The target is the SpoVT-AbrB domain-containing protein from Thermoprotei.

Target sequence: MDGQELRQRRGAPGYRVTKLPYRVRVYLNNQVLIPANLVRVLGISGLKYAVITVSYNGILITVKGVKLLRTRHTDSRQFTIPREVREAYGIRPGDEIEIIDIKPFRLS

Starting minibinder sequence: QDPDEVSDSGQRLFHLEIQALPRLDAGNEAGAAAYHQAFLAQASPEERRKAIALYRRLVALWRERNQ

A model of the two together, with the target as the first chain:
């Protein structure tokens, strides 16, 4: 693994993120990345479903029951912004949101 | 494999987007294109089709934001 590629990986969005709030881009297919460092600091590596509060254009939006997808080779997590939320607030790929809070989602 | 896990292919495609967009934002189109070509060199036929479509959308999004 060469040092230039490693530095570029370390410079990837979010690798130095250690706390909330966390500003993140909405990627194509409406995916959002929660960086591995943040997952570890928040202690959420065992969490399958979350309640995530985001800020978008100054509006606080709480999204319940968001599935946190794992990655095989890192501790990062991914989630998709639900269609109903995207349509209600006009959230599109390329926009930025701020993750304010991530909490466990408890059904029972 | 595990339904709660991103597939290896899905993760590689997402990583392509994560690597290319900051290079485009920095005006480094050659660097973004080089990353795209490196991805295509190792992609399966299905991944290749998805990567081409994804990169086209990514460039279009970047150009829209810079008009």

All structures and binding effects described here were computed rather than measured.

Making F14M and E17Q in the binder's first helix raised predicted binding. Methionine kept the phenylalanine's contacts with target Y27, Q31 and Q78 but gave up L33, while glutamine preserved a hydrogen bond to the backbone of target L28. Binder V6 and Q11 gained contacts with target T71 and R72, perhaps reflecting a better overall fit. Neither replacement could be credited alone, and the pair became the reference, the design to beat.

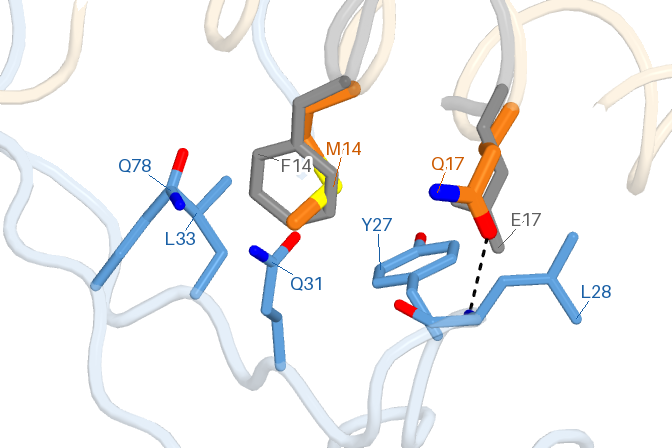
F14M and E17Q beside target Y27, L28, Q31, L33 and Q78, with old side chains gray, new ones orange and target residues blue. In every panel, a dashed line is a polar contact in that particular model; some don't hold up in repeat predictions, and the text doesn't count them.

Set against that reference, D8E with L21F was predicted to bind better. E8 still lay against target R72, though without the salt bridge. F21 kept the leucine's contacts with target R25 and Y27 and also reached G94, so the broader aromatic surface may have supplied the gain. Both replacements were carried forward.

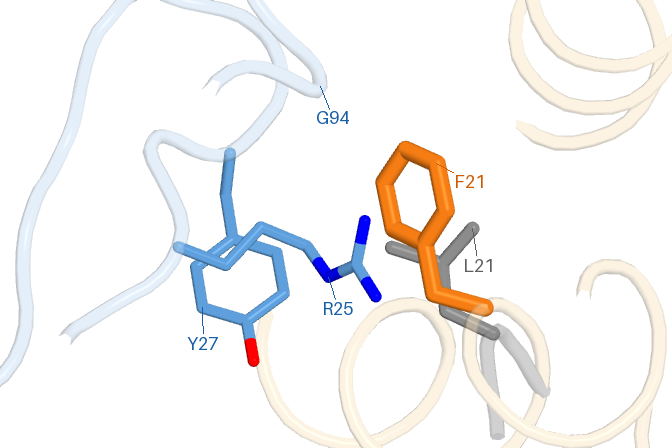
L21F with target R25, Y27 and G94.

Were L58Y adopted in the third helix, the prediction ran, the target would be held far more weakly. Leucine had rested on target L28, whereas tyrosine met G94 and hydrogen-bonded to R25. Binder F21 lost those same two partners, suggesting that the larger ring displaced it. The reference stood.

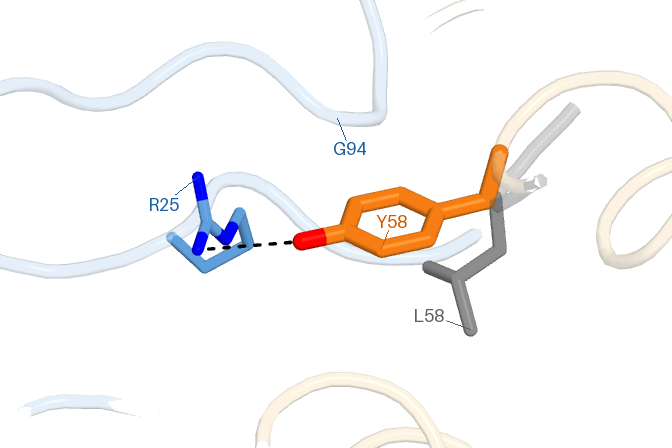
L58Y near target R25 and G94, with the old binder laid onto the new pose.

With S7K and E64D, modelled engagement with the target faded sharply, and the design was dropped. Serine had only grazed target R72, and lysine found no lasting partner. The shorter D64 lost the salt bridge to target R92, while binder V6 lost its contact with target T71 and a backbone hydrogen bond to R72. Either region could have been responsible.

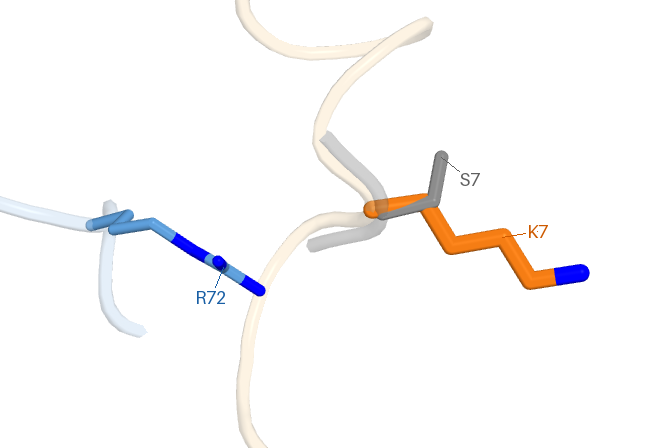
S7K beside target R72.

The M14L design's affinity was estimated to be close to that of the reference. Leucine retained target Y27 and Q78 but not Q31, which suggested that a flexible hydrophobic side chain covering the first two was enough. M14 stayed.

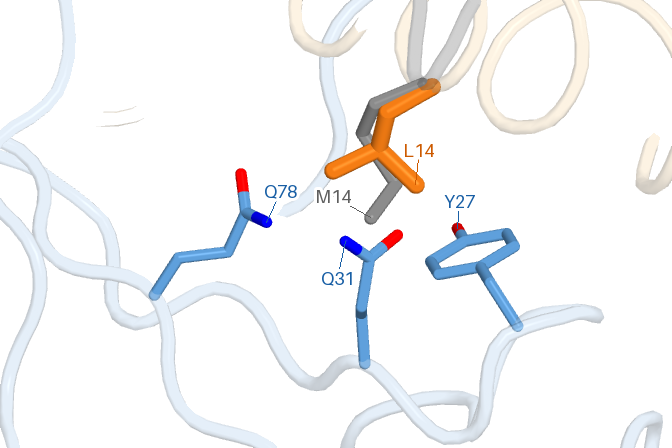
M14L with target Y27, Q31 and Q78.

For D4E and E5R, in the binder's N-terminal loop, binding was expected to fall. E4 kept the salt bridge to target K48 but lost the one to K67. R5 replaced an attraction to target R72 with a neighboring positive charge, and binder D2 lost its bridge to target R70. Poorer charge matching with this basic stretch was the likely cause, and neither replacement was kept.

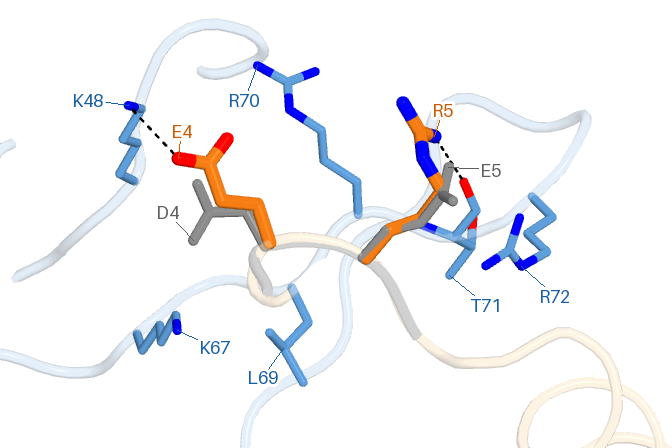
D4E and E5R among target K48, K67, R70 and R72.

Introducing M14N and D25S sent predicted binding far down. Asparagine still touched target Y27 and hydrogen-bonded to Q78, but offered less nonpolar surface. Serine gave up the salt bridge to target R25, binder F21 left target Y27, and two backbone hydrogen bonds from the loop disappeared. The cost could not be divided between the replacements, and both were discarded.

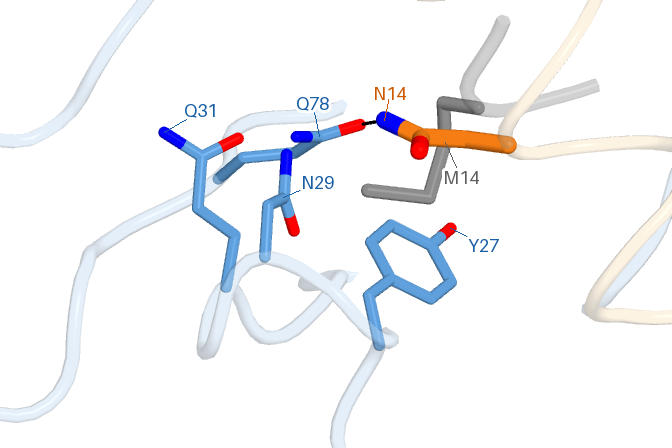
M14N with target Y27, N29, Q31 and Q78.

Compared with the reference, E5F came out about equivalent in predicted binding. The ring lay along target R70, T71 and R72. Position 5 lost its salt bridge to target R72 and binder D2 its bridge to R70, but binder E8 now paired with R72, which may have compensated along with the added packing. E5 was retained.

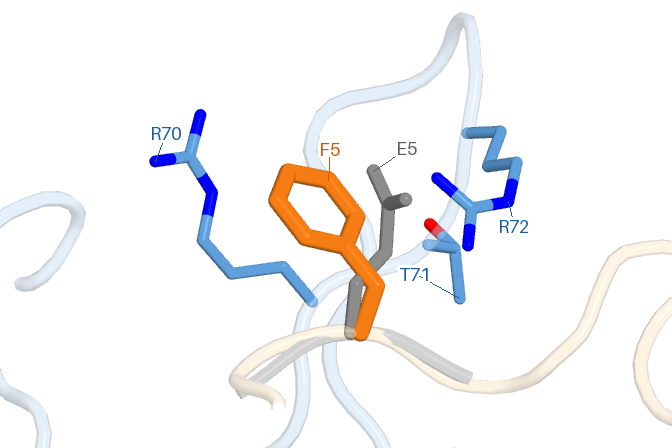
E5F alongside target R70, T71 and R72.

With S9R in place, the target was predicted to be held more weakly. Neither residue made a stable contact with the target, so direct interactions did not explain the result. Elsewhere the interface shifted: binder F39 met target L28 as binder L58 left it, and binder R57 approached the like-charged target R92. Serine stayed.

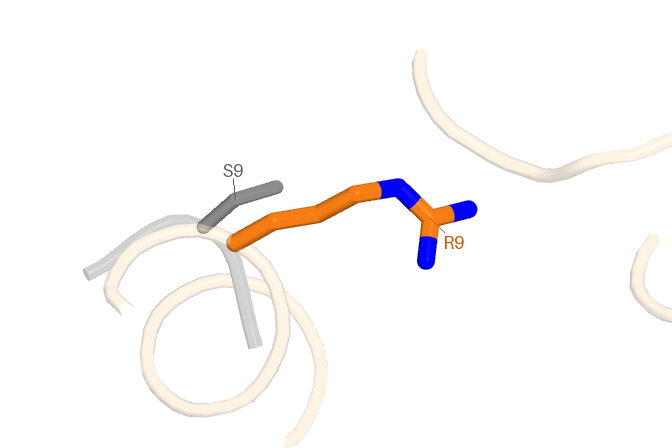
S9R, with no target residue near enough to draw.

For D4W with V6E, computed engagement fell away steeply, and the pair was rejected. In the reference, D4 bridged to target K48 and K67, while V6 nestled against target L69, T71 and Q78. The new design could not be placed reliably on the target, so its contacts were unknown. Removing a matched charge while putting a charge in the valine's place plausibly unseated the loop.

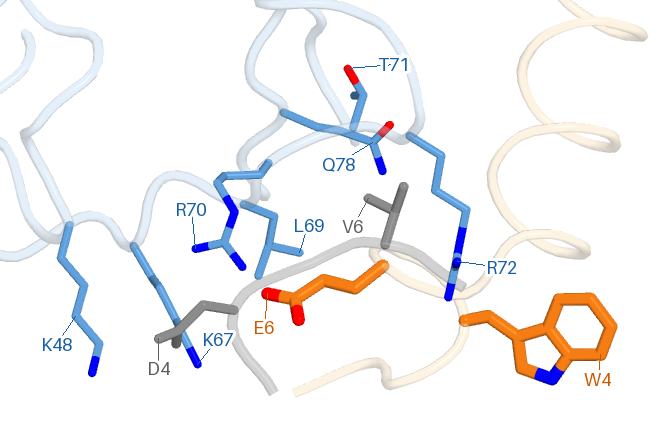
D4W and V6E laid onto the earlier design's pose, near target K48, K67, L69, T71 and Q78.

The affinity of the F21E design was estimated to be far below the reference's. Glutamate formed a salt bridge with target R25 but abandoned Y27 and G94, and binder M14, L61 and E64 also lost contacts. An extra charge pair apparently could not replace the ring's packing, so F21 remained.

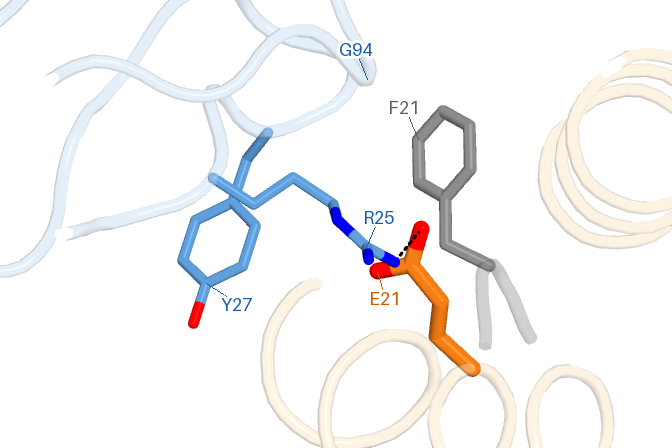
F21E with target R25, Y27 and G94.

For P22D, the calculation pointed to a rise in binding. Proline had no lasting target contact, and aspartate only brushed target R10 and G11. Around target L28, however, binder F39, E47 and K50 took over from binder L54 and L58. Removing a proline may have eased the first helix, or the acid may have suited the nearby arginine, but the contacts did not settle this. The design became the reference.

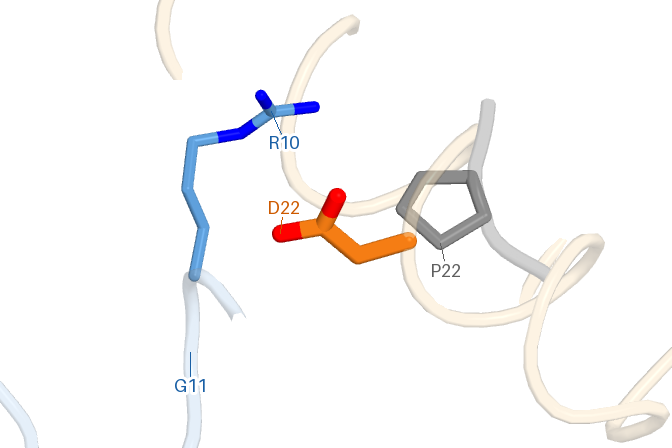
P22D near target R10 and G11.

Making W62Y left predicted binding about where it was. Neither aromatic side chain engaged the target consistently, which fitted a position outside the interface. Tryptophan was kept.

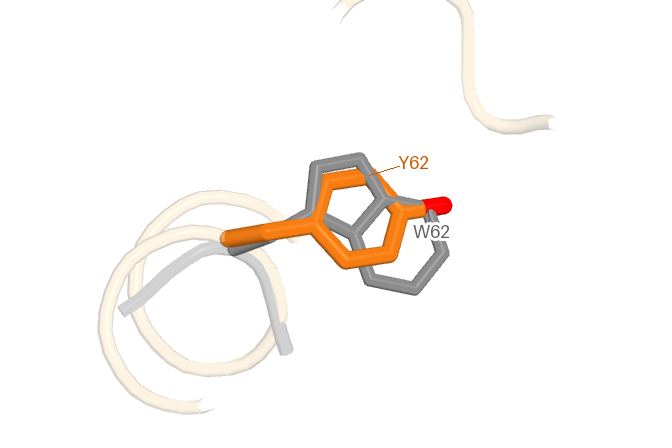
W62Y, with no target residue within drawing range.

Against the reference, E8D with K50E fared worse in predicted binding. D8 regained its salt bridge to target R72, but E50 merely skimmed target L28 and N29, where lysine had leaned on L28. Losing the lysine's long hydrocarbon stem may have outweighed the recovered bridge, although the two effects were not separated. Neither replacement went forward.

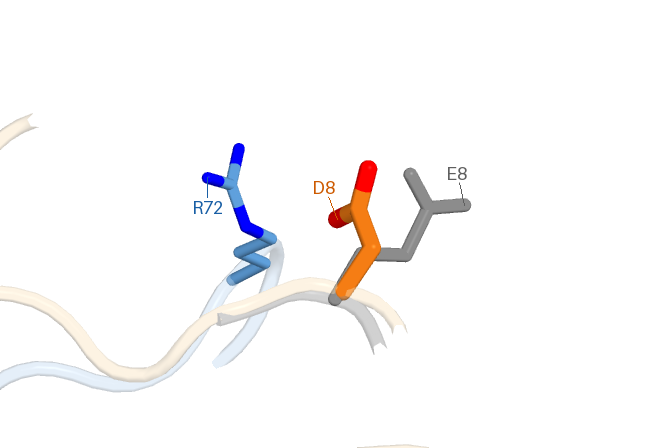
E8D beside target R72.

Adopting D22P and R57E was predicted to loosen the hold on the target. R57 had lain against target R92, despite their like charges, and hydrogen-bonded to the backbone of target P93. E57 instead touched target L28, where binder L54 and L58 returned in place of F39, E47 and K50. Restoring proline may have undone the earlier rearrangement, so position 57 could not be judged alone. The reference was unchanged.

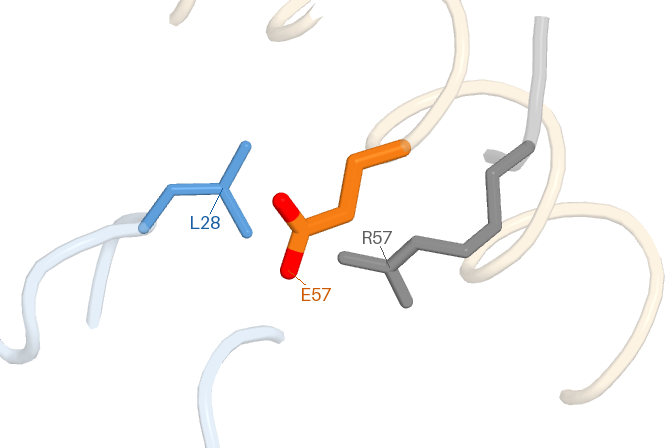
R57E near target L28, with the old binder laid onto the new pose.

With D2L and V6E, modelled engagement weakened greatly. Leucine traded the salt bridge to target R70 for packing and a backbone hydrogen bond with K67. E6 kept the backbone bonds to target R70 and R72 and added a hydrogen bond to Q31, but lost the valine's packing against L69 and T71. A charge probably suited that partly nonpolar site poorly, though the lost bridge could also have mattered. Both replacements were dropped.

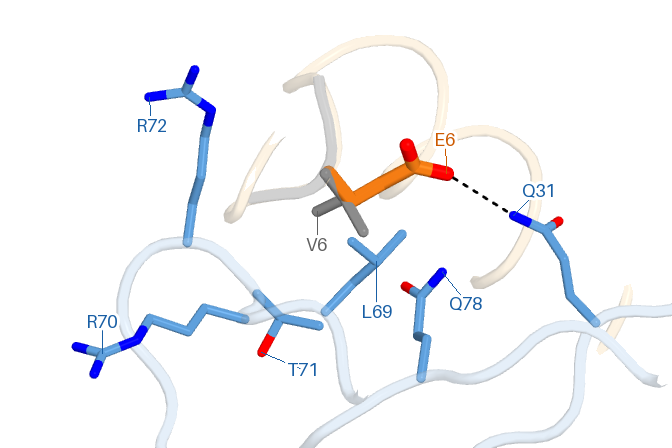
V6E among target Q31, L69, R70, T71, R72 and Q78.

The design carrying I18V and R57T had a lower estimated affinity than the reference and was set aside. Valine still touched target Y27, albeit with a smaller side chain. Threonine lost the arginine's contacts with target R92 and P93, and binder L58 came away from target G94. The visible losses lay in the third helix, though valine may also have contributed.

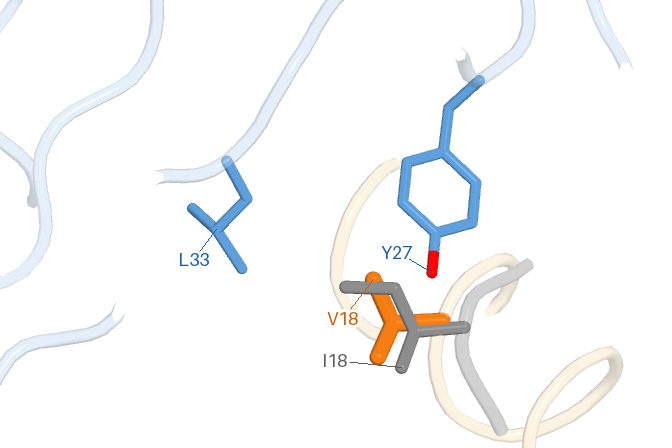
I18V with target Y27 and L33.

For D2E with D4P, binding was expected to fall a long way, and the design was not kept. E2 preserved the salt bridge to target R70. P4 maintained the backbone pairing with target R70 and touched K67 and L69, but could not form the aspartate's bridges to K48 and K67. Binder P3 also lost its backbone hydrogen bond to target K67. Position 4 seemed the likelier cause.

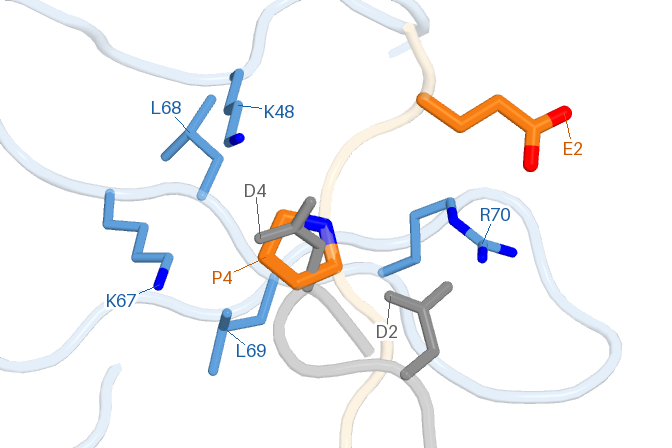
D2E and D4P among target K48, K67, L69 and R70.

Making D4E and R57V lowered predicted binding sharply. The longer acid bridged to target K48 and R70 rather than K48 and K67. Valine made no lasting contact where arginine had reached target R92 and P93, and binder L58 again lost target G94. Both sites may have contributed, and the reference stood.

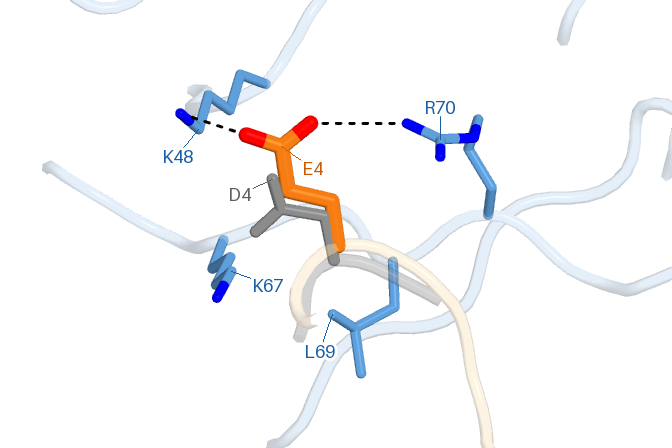
D4E with target K48, K67, L69 and R70.

The best design overall combined D8E, F14M, E17Q, L21F and P22D. It was predicted to bind far better than the starting binder, with a confidently modelled interface.

Final sequence: QDPDEVSESGQRLMHLQIQAFDRLDAGNEAGAAAYHQAFLAQASPEERRKAIALYRRLVALWRERNQ

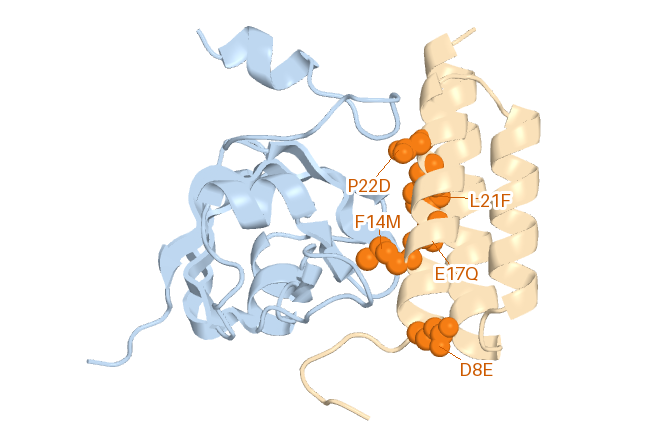
The whole final complex, with the target pale blue, the binder pale orange and the side chains that differ from the start as orange spheres.

The predictions favored an acidic N-terminal loop on the binder, paired through its backbone with target R70. Aspartate at position 4 reached both target K48 and K67, and a small hydrophobic side chain at 6 fitted against target L69, T71 and Q78. Position 5 accepted glutamate or phenylalanine. In the first helix, they favored nonpolar cover for target Y27, with methionine or leucine at 14, isoleucine at 18 and phenylalanine at 21, along with aspartate rather than proline at 22 and an acid at 25 facing target R25. In the third helix, the preferred design used the long side chains of K50, against target L28, and R57, against target R92 and P93.

Tested singly, arginine at binder position 9, glutamate at 21 and tyrosine at 58 each lowered predicted binding. The predictions also argued against replacing binder D4 or R57, putting a positive charge at 5 or an acid at 6, and making 14 polar, although that evidence came only from paired replacements.